The starting design is a 68-residue helical minibinder against a bacterial protein, PTS fructose transporter subunit IIA.

Target: MLRPPRSEPTMTLIIADHLGEEHILPELQGDTKVAVLRELCEVACRDGDVPTHEQALSAMLEREALGSTGIGDGVAIPHAKIPDLDELRIVLGLSRKGVEFDASDGAPVHLLFLIAAPVASKNRDHLQVLARLARMVRAPGFRDEVAELDSPAAIQHLVARVERELFEDQAA

Starting design: MSAAARRAALRRFLASEIRILRILFGKEDDEEAREFMRRLNEIADDFARDDDPEEQARRLDELARSLQ

Folding the sequences together gives this model.
């Protein structure tokens, strides 16, 4: 068949592909917005990396100053474009005690997905991840199930399963 | 559950979805985010006036997929 290729290849960004076990903090130690953002940035940008975690943290705080990314129901999705970052990175953090994050409903945050995006990346990729996470955190049972896990491997598996259940129907 | 109850539940769900997307996208300073927000606000306005929540749910799902 000589049908030409589609005009644009599908660039489906998969959250689970960017969320390895090393990017999951099952018990955040901080109890303030700045403290937990620092913890998450230290995972996203390890010692000796470029960009540094301080550069990533600065970008995250600038974005938070425009308006909290605490979306309610115990969830926040802090995100920013980071200078000199070479690929999109996602970090998941859990806090049983809760974090004061200035969330939209005034409640503490217990689940955080930090998104660090390259400045040079297509804005579509960054926005796509935000949209997929918004749907995932609303999936029935997801927040309750993740809160009961304490193993990065189990948490990563749950994220991968829920993502497949929500979005794989579109591939069929 | 009655048809009226199902419709009310869907309206509450859509209101929540719209609010979340406004929080995440409303402060992004780039053209794609601004266009997404413009289209989201059109759906939100029609949702507020329209008693067809299934149509607004389809429009919202299509908007979210436009980023994929």
């Amino acid at each position: 068949m000589l049908r030409p290729p589609r005009s644009e290849p599908t660039m489906t960004l998969i959250i689970a592909d960017h969320l390895g076990e090393e990017h999951i903090l099952p018990e955040l130690q901080g109890d303030t917005k700045v403290a937990v953002l620092r913890e998450l940035c230290e995972v996203a940008c390890r010692d000796g990396d470029v960009p540094t975690h301080e550069q990533a943290l600065s970008a995250m705080l600038e974005r938070e100053a425009l308006g909290s990314t605490g979306i309610g129901d115990g969830v926040a999705i802090p995100h920013a474009k980071i200078p000199d970052l070479d690929e999109l990175r996602i970090v998941l953090g859990l806090s049983r005690k809760g974090v004061e994050f200035d969330a939209s409903d005034g409640a503490p945050v217990h689940l955080l997905f930090l998104i660090a995006a390259p400045v040079a990346s297509k804005n579509r990729d960054h926005l796509q991840v935000l949209a997929r996470l918004a749907r995932m955190v609303r999936a029935p049972g997801f927040r309750d199930e993740v809160a009961e896990l304490d193993s990065p491997a189990a948490i990563q598996h749950l994220v991968a399963r829920v993502e497949r259940e929500l979005f794989e129907d579109q591939a069929a | 559950m009655s048809a009226a109850a199902r419709r009310a539940a869907l309206r509450r769900f859509l209101a929540s979805e719209i609010r979340i997307l406004r929080i995440l996208f409303g402060k992004e300073d780039d053209e794609e985010a601004r266009e997404f927000m413009r289209r989201l606000n059109e759906i939100a306005d029609d949702f507020a006036r329209d008693d067809d929540p299934e149509e607004q749910a389809r429009r919202l799902d299509e908007l979210a997929r436009s980023l994929q």

The binder's first helix lays hydrophobic side chains across target Ile71, Ile77, Leu127 and Leu130. The following loop reaches target Arg63 and His79, and the other two helices add contacts around the edge. The structures are models, so every effect on binding is a prediction too. Each design is compared with the reference, the best design so far.

## Positions 23 and 24

Binder Ile23 rests against target Thr69 and Ile71, and its neighbor Leu24 against target Ile71 and Ile77. What does I23V+L24Q do?

Predicted binding is much weaker, and the model finds no reliable placement. Shortening one side chain and making the other polar probably undermines the hydrophobic contact, though their effects cannot be separated.

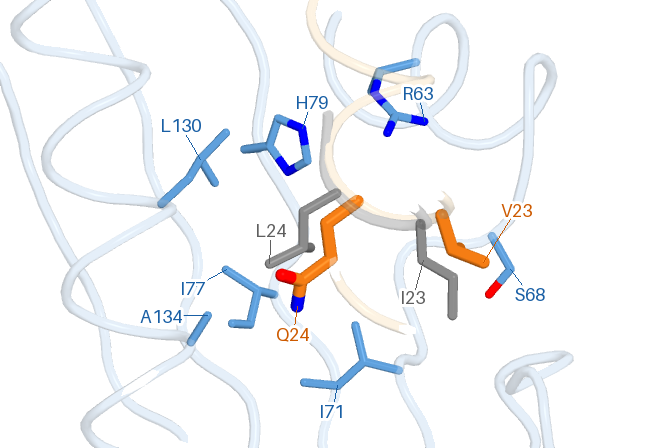
I23V+L24Q, superposed on the earlier pose near target Ile71 and Ile77, with old side chains gray, new ones orange and target residues blue. These views use one predicted model apiece and draw its polar contacts as dashes; the discussion ignores those that don't recur across predictions.

## Positions 20 and 65

Binder Ile20 touches target Ile71 and Arg138, while binder Arg65 meets target Gln170. How does I20Q+R65H fare?

The calculation strongly disfavors it, leaving the pose uncertain. A polar amide may suit target Ile71 poorly, but R65H could also contribute.

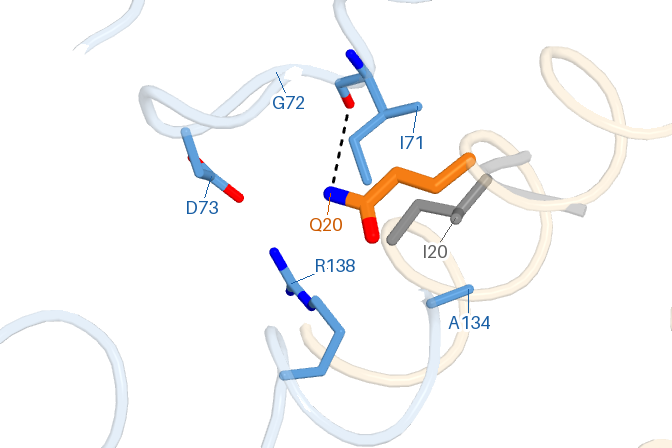
I20Q near target Ile71 and Arg138.

## Position 24

What happens when L24Y alone changes the leucine lying against target Ile71 and Ile77?

It is predicted to be highly deleterious, with no dependable pose. Tyrosine's ring and hydroxyl likely fit this nonpolar site badly.

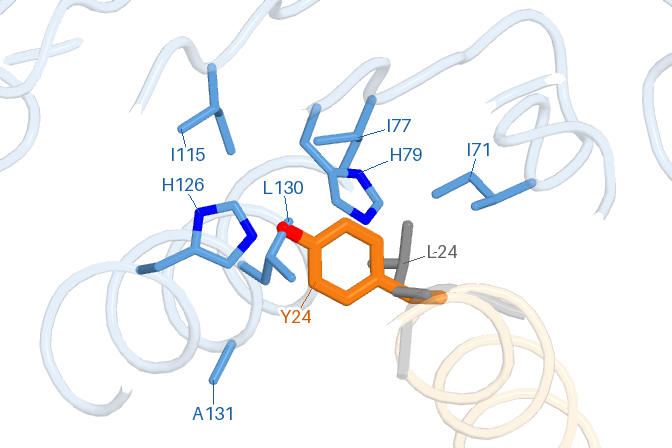
L24Y, superposed on the earlier pose near target Ile71, Ile77 and His79.

## Position 28

Binder Glu28 forms a salt bridge with target Arg63 and a hydrogen bond with target His79. What should we expect from E28I?

It is expected to reduce affinity sharply, and no convincing complex emerges. Isoleucine can make neither polar interaction, which may matter in this particular background.

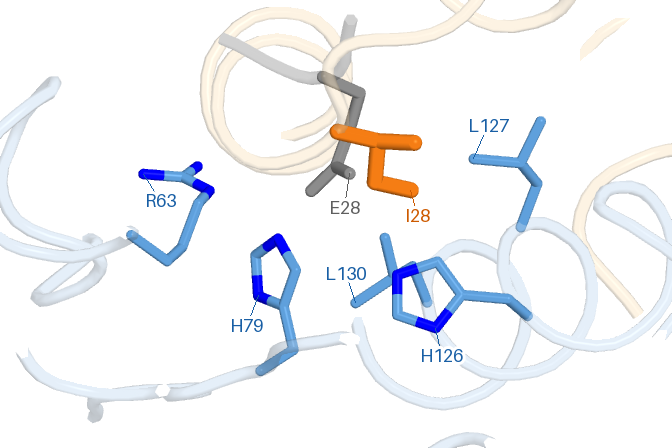
E28I, superposed on the earlier pose near target Arg63 and His79.

## Positions 17 and 30

Binder Glu17 pairs with target Arg138, and binder Asp30 touches target Asn123. E17D+D30E keeps both charges, so how much changes?

Predicted binding is far weaker, and the binder sits differently. Asp17 now pairs with target Arg63 and hydrogen-bonds to target His79 and His126, while Glu30 pairs with target Arg135. Side-chain length apparently matters even when charge is conserved.

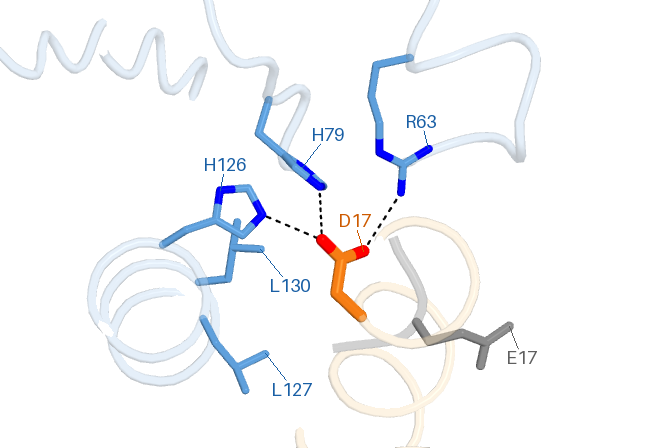
E17D near target Arg63, His79 and His126, with the old binder superposed on the new pose.

## Position 33

Binder Ala33, in the second helix, touches target Leu127. What does A33Q bring?

It is predicted to diminish binding greatly. Gln33 still touches that leucine, but binder Glu28 loses its hydrogen bond to target His79. The longer side chain may disturb the nearby loop.

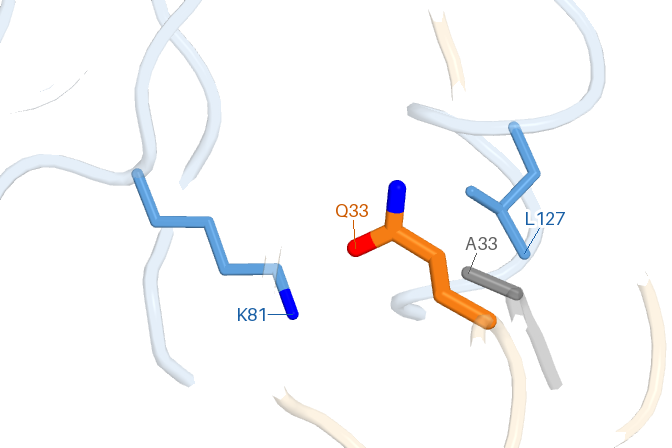
A33Q near target Lys81 and Leu127.

## Position 13

Binder Phe13 leans against target Arg138. What follows from F13S?

The calculation favors it, and it becomes the reference. Ser13 hydrogen-bonds to the arginine through both backbone and side chain, and binder Ile20 gains contact with target Ala134. A small polar residue probably lets the helix settle closer.

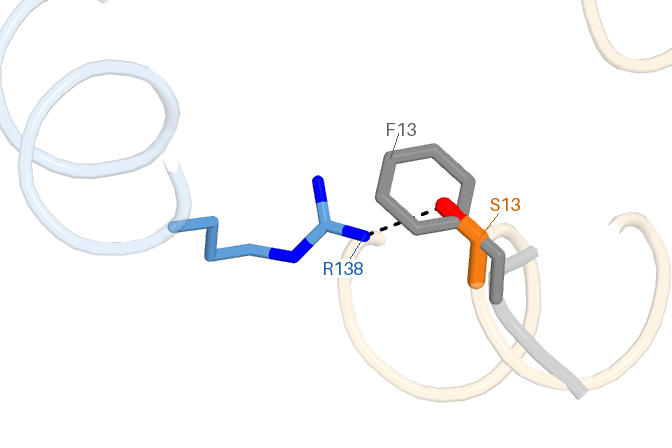
F13S beside target Arg138.

## Position 20

Binder Ile20 now sits among target Ile71, Ala134 and Arg138. How does I20W compare?

It is strongly disfavored by the calculation. Trp20 hydrogen-bonds to the backbone of target Ile71 and reaches target Asp73 and Val137, but leaves Ala134. The ring may be too bulky to sit where isoleucine does.

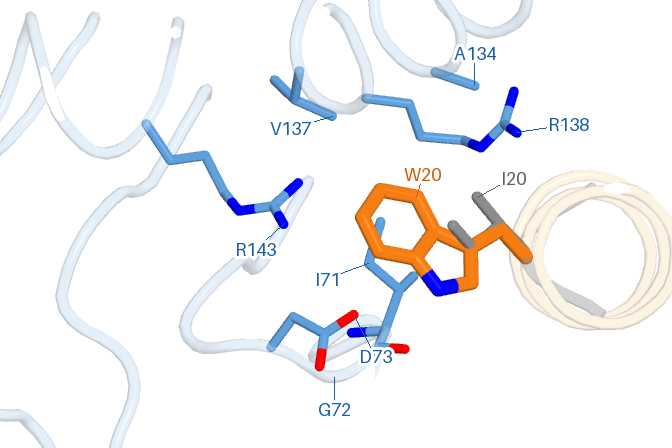
I20W among target Ile71, Asp73, Ala134, Val137 and Arg138.

## Positions 20 and 27

Binder Lys27 lies along target Arg63 and Leu66. What if it changes together with Ile20, the partner of target Ile71, Ala134 and Arg138, in I20F+K27D?

The pair is expected to reduce affinity substantially. Asp27 gains a salt bridge to target Arg63, but binder Asp30 loses one to target Lys81. Phe20, like tryptophan, gives up target Ala134, suggesting a similar shape problem, although this design does not isolate it.

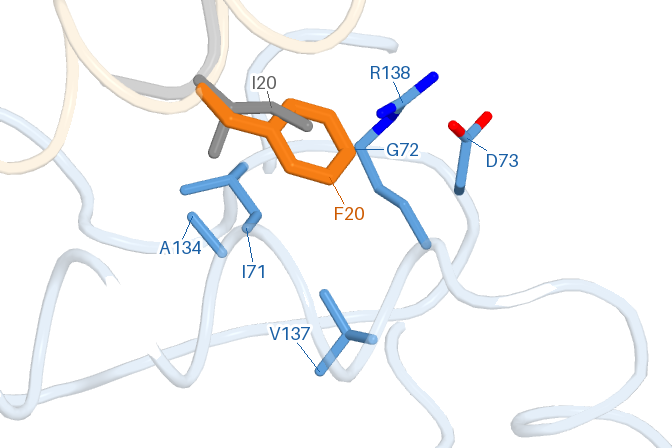
I20F among target Ile71, Asp73, Ala134, Val137 and Arg138.

## Positions 25 and 66

Binder Phe25 covers target Leu127, Leu130 and Ala131, and the backbone of binder Ser66 hydrogen-bonds to target Arg124. Where does F25W+S66E leave us?

It is predicted to be roughly neutral, so the reference stays. Trp25 keeps both leucines and hydrogen-bonds to the backbone of target Leu127, while Glu66 retains its backbone bond. Small gains along the first helix may offset lost polar contacts to target His79 and Lys81.

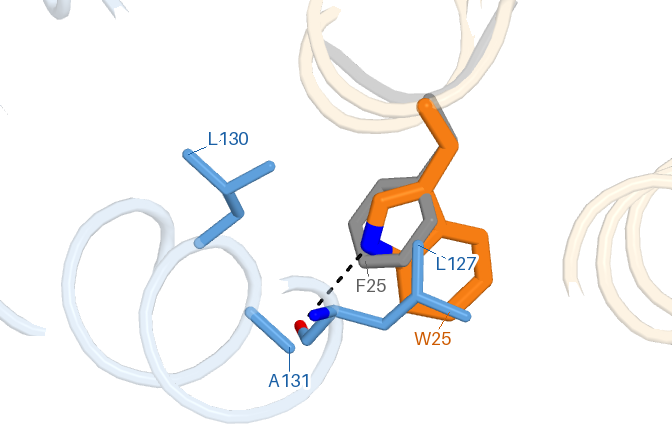
F25W against target Leu127, Leu130 and Ala131.

## Positions 28 and 30

In the reference, binder Glu28 hydrogen-bonds to target His79 and His126, and binder Asp30 pairs with target Lys81. What does E28I+D30E do?

It is predicted to boost binding and becomes the reference. Ile28 rests against target Leu127, while Glu30 keeps the salt bridge and hydrogen-bonds to target His126. The longer acid may take over a polar role that position 28 gives up. Both mutations appeared in disfavored designs earlier, so their pairing or the presence of binder Ser13 probably matters.

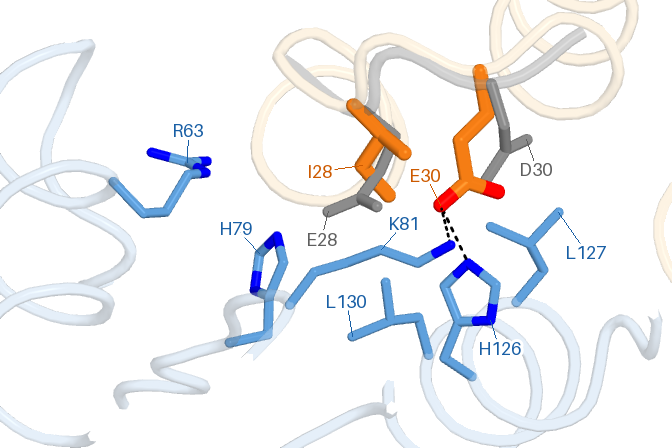
E28I+D30E near target Lys81, His126 and Leu127.

## Position 24 again

Binder Leu24 touches target Ile71 and Ile77, and its backbone hydrogen-bonds to target His79. How does L24F fare?

Predicted binding is weaker. Phe24 extends to target Leu130 and Ala134, but binder Phe25 loses target Ala131 and binder Gln68 loses its hydrogen bond to target Arg132. The ring probably shifts its neighbors, consistent with tyrosine's poor fit.

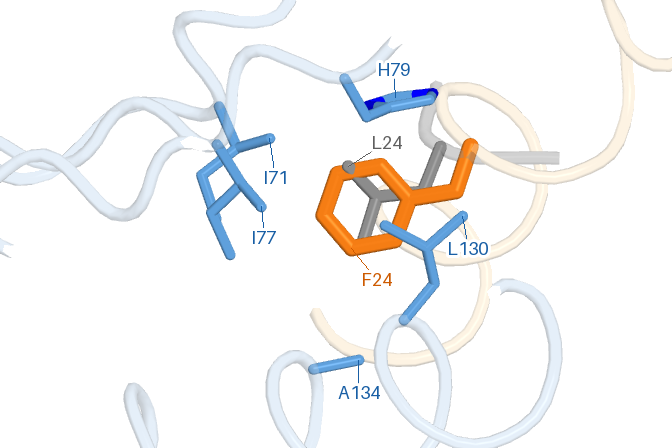
L24F among target Ile71, Ile77, His79, Leu130 and Ala134.

## Positions 21 and 64

Binder Leu21 only grazes target Ala134, as binder Ala64 does target Arg135. What comes of L21D+A64W?

It is predicted to be severely deleterious, and the binder cannot be placed reliably. A charge in nonpolar surroundings or a crowded tryptophan could disrupt the interface or the binder's own fold.

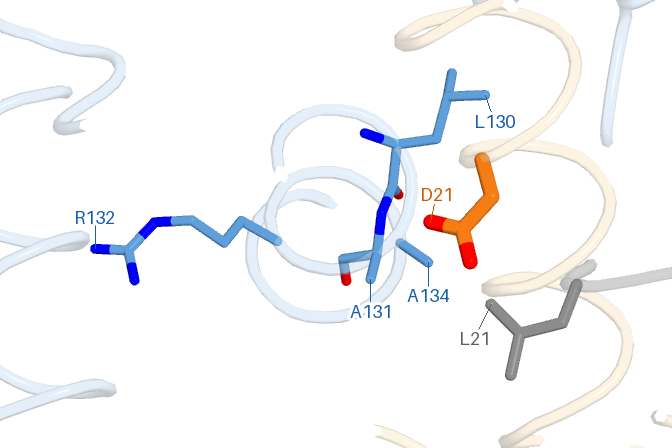
L21D, superposed on the earlier pose near target Ala131 and Ala134.

## Positions 13 and 30

Binder Ser13 hydrogen-bonds to target Arg138, and binder Glu30 engages target Lys81 and His126. What is the effect of S13L+E30D?

The calculation disfavors it heavily and yields no trustworthy pose. Leucine lacks serine's hydroxyl, and aspartate may fall short of the histidine. Either could be responsible.

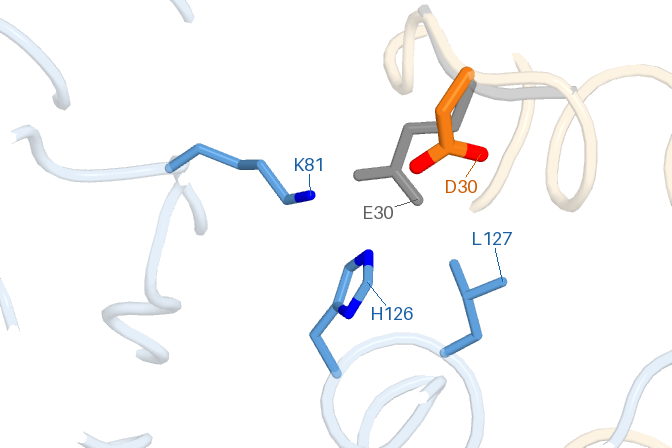
E30D, superposed on the earlier pose near target Lys81 and His126.

## Positions 50 and 68

Binder Asp50 has no consistent target contact, while the terminal Gln68 hydrogen-bonds to target Gln128 and Arg132. What about D50G+Q68L?

The pair is expected to enhance affinity and becomes the reference. Leu68 nestles among target Ala131, Arg132, Phe167 and Gln170, its backbone bonding to target Gln128 and Arg132. That hydrophobic contact is a plausible cause, though Gly50, still away from the target, could act through the fold.

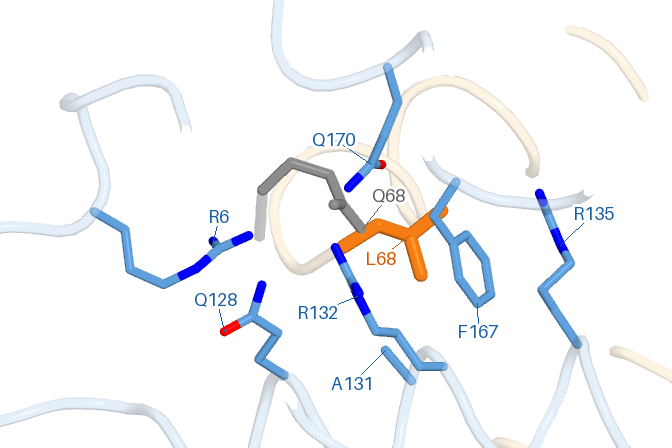
Q68L near target Ala131, Arg132, Phe167 and Gln170, with the old binder superposed on the new pose.

## Position 16

Binder Ser16 now just brushes target Arg138. What does S16D change?

Predicted binding is essentially unchanged, and the reference stays. Asp16 forms a salt bridge with the arginine but also approaches target Asp73, so attraction and repulsion may cancel.

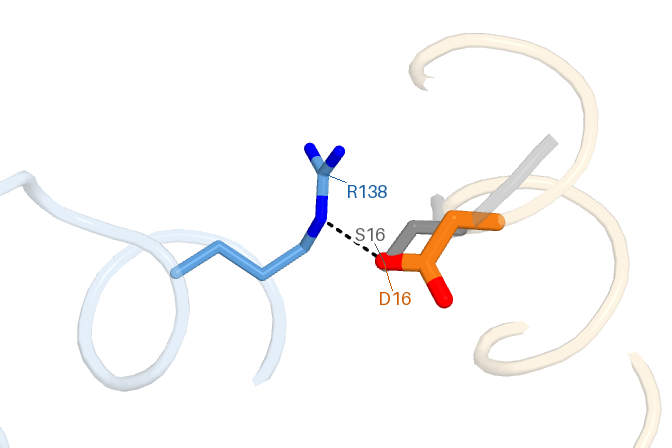
S16D beside target Arg138.

## What the target wants

The best design carries F13S+E28I+D30E+D50G+Q68L, and its predicted binding is much stronger than the starting design's.

Final design: MSAAARRAALRRSLASEIRILRILFGKIDEEEAREFMRRLNEIADDFARGDDPEEQARRLDELARSLL

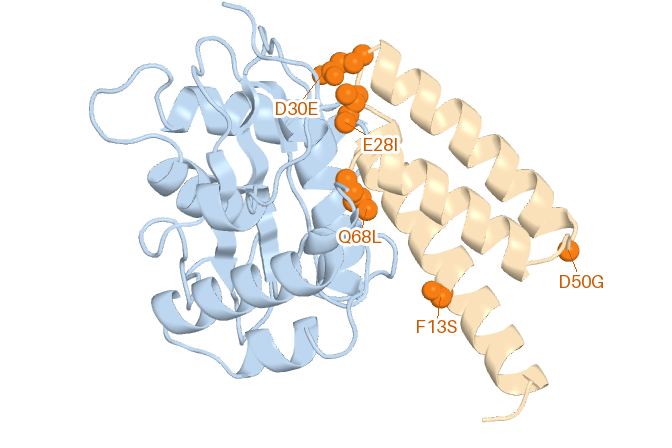
The final complex, with the target pale blue, the binder pale orange and side chains that differ from the start as orange spheres.

The predictions favor aliphatic side chains at binder positions 20, 23 and 24, around target Ile71 and Ile77, and an aromatic at 25 over target Leu127 and Leu130. Binder Ile28, in combination with Glu30, and binder Leu68 extend this hydrophobic surface.

Around it, they favor a small hydrogen-bonding residue at binder position 13 for target Arg138, with glutamates at 17 for target Arg135 and Arg138 and at 30 for target Lys81 and His126.

They argue against aromatic rings at binder positions 20 and 24 and glutamine at 33. Judging from paired mutations only, they also discourage polar residues at 20, 21 and 24 and shorter acids at 17 and 30. An added contact seems worthwhile only when the surrounding fit survives.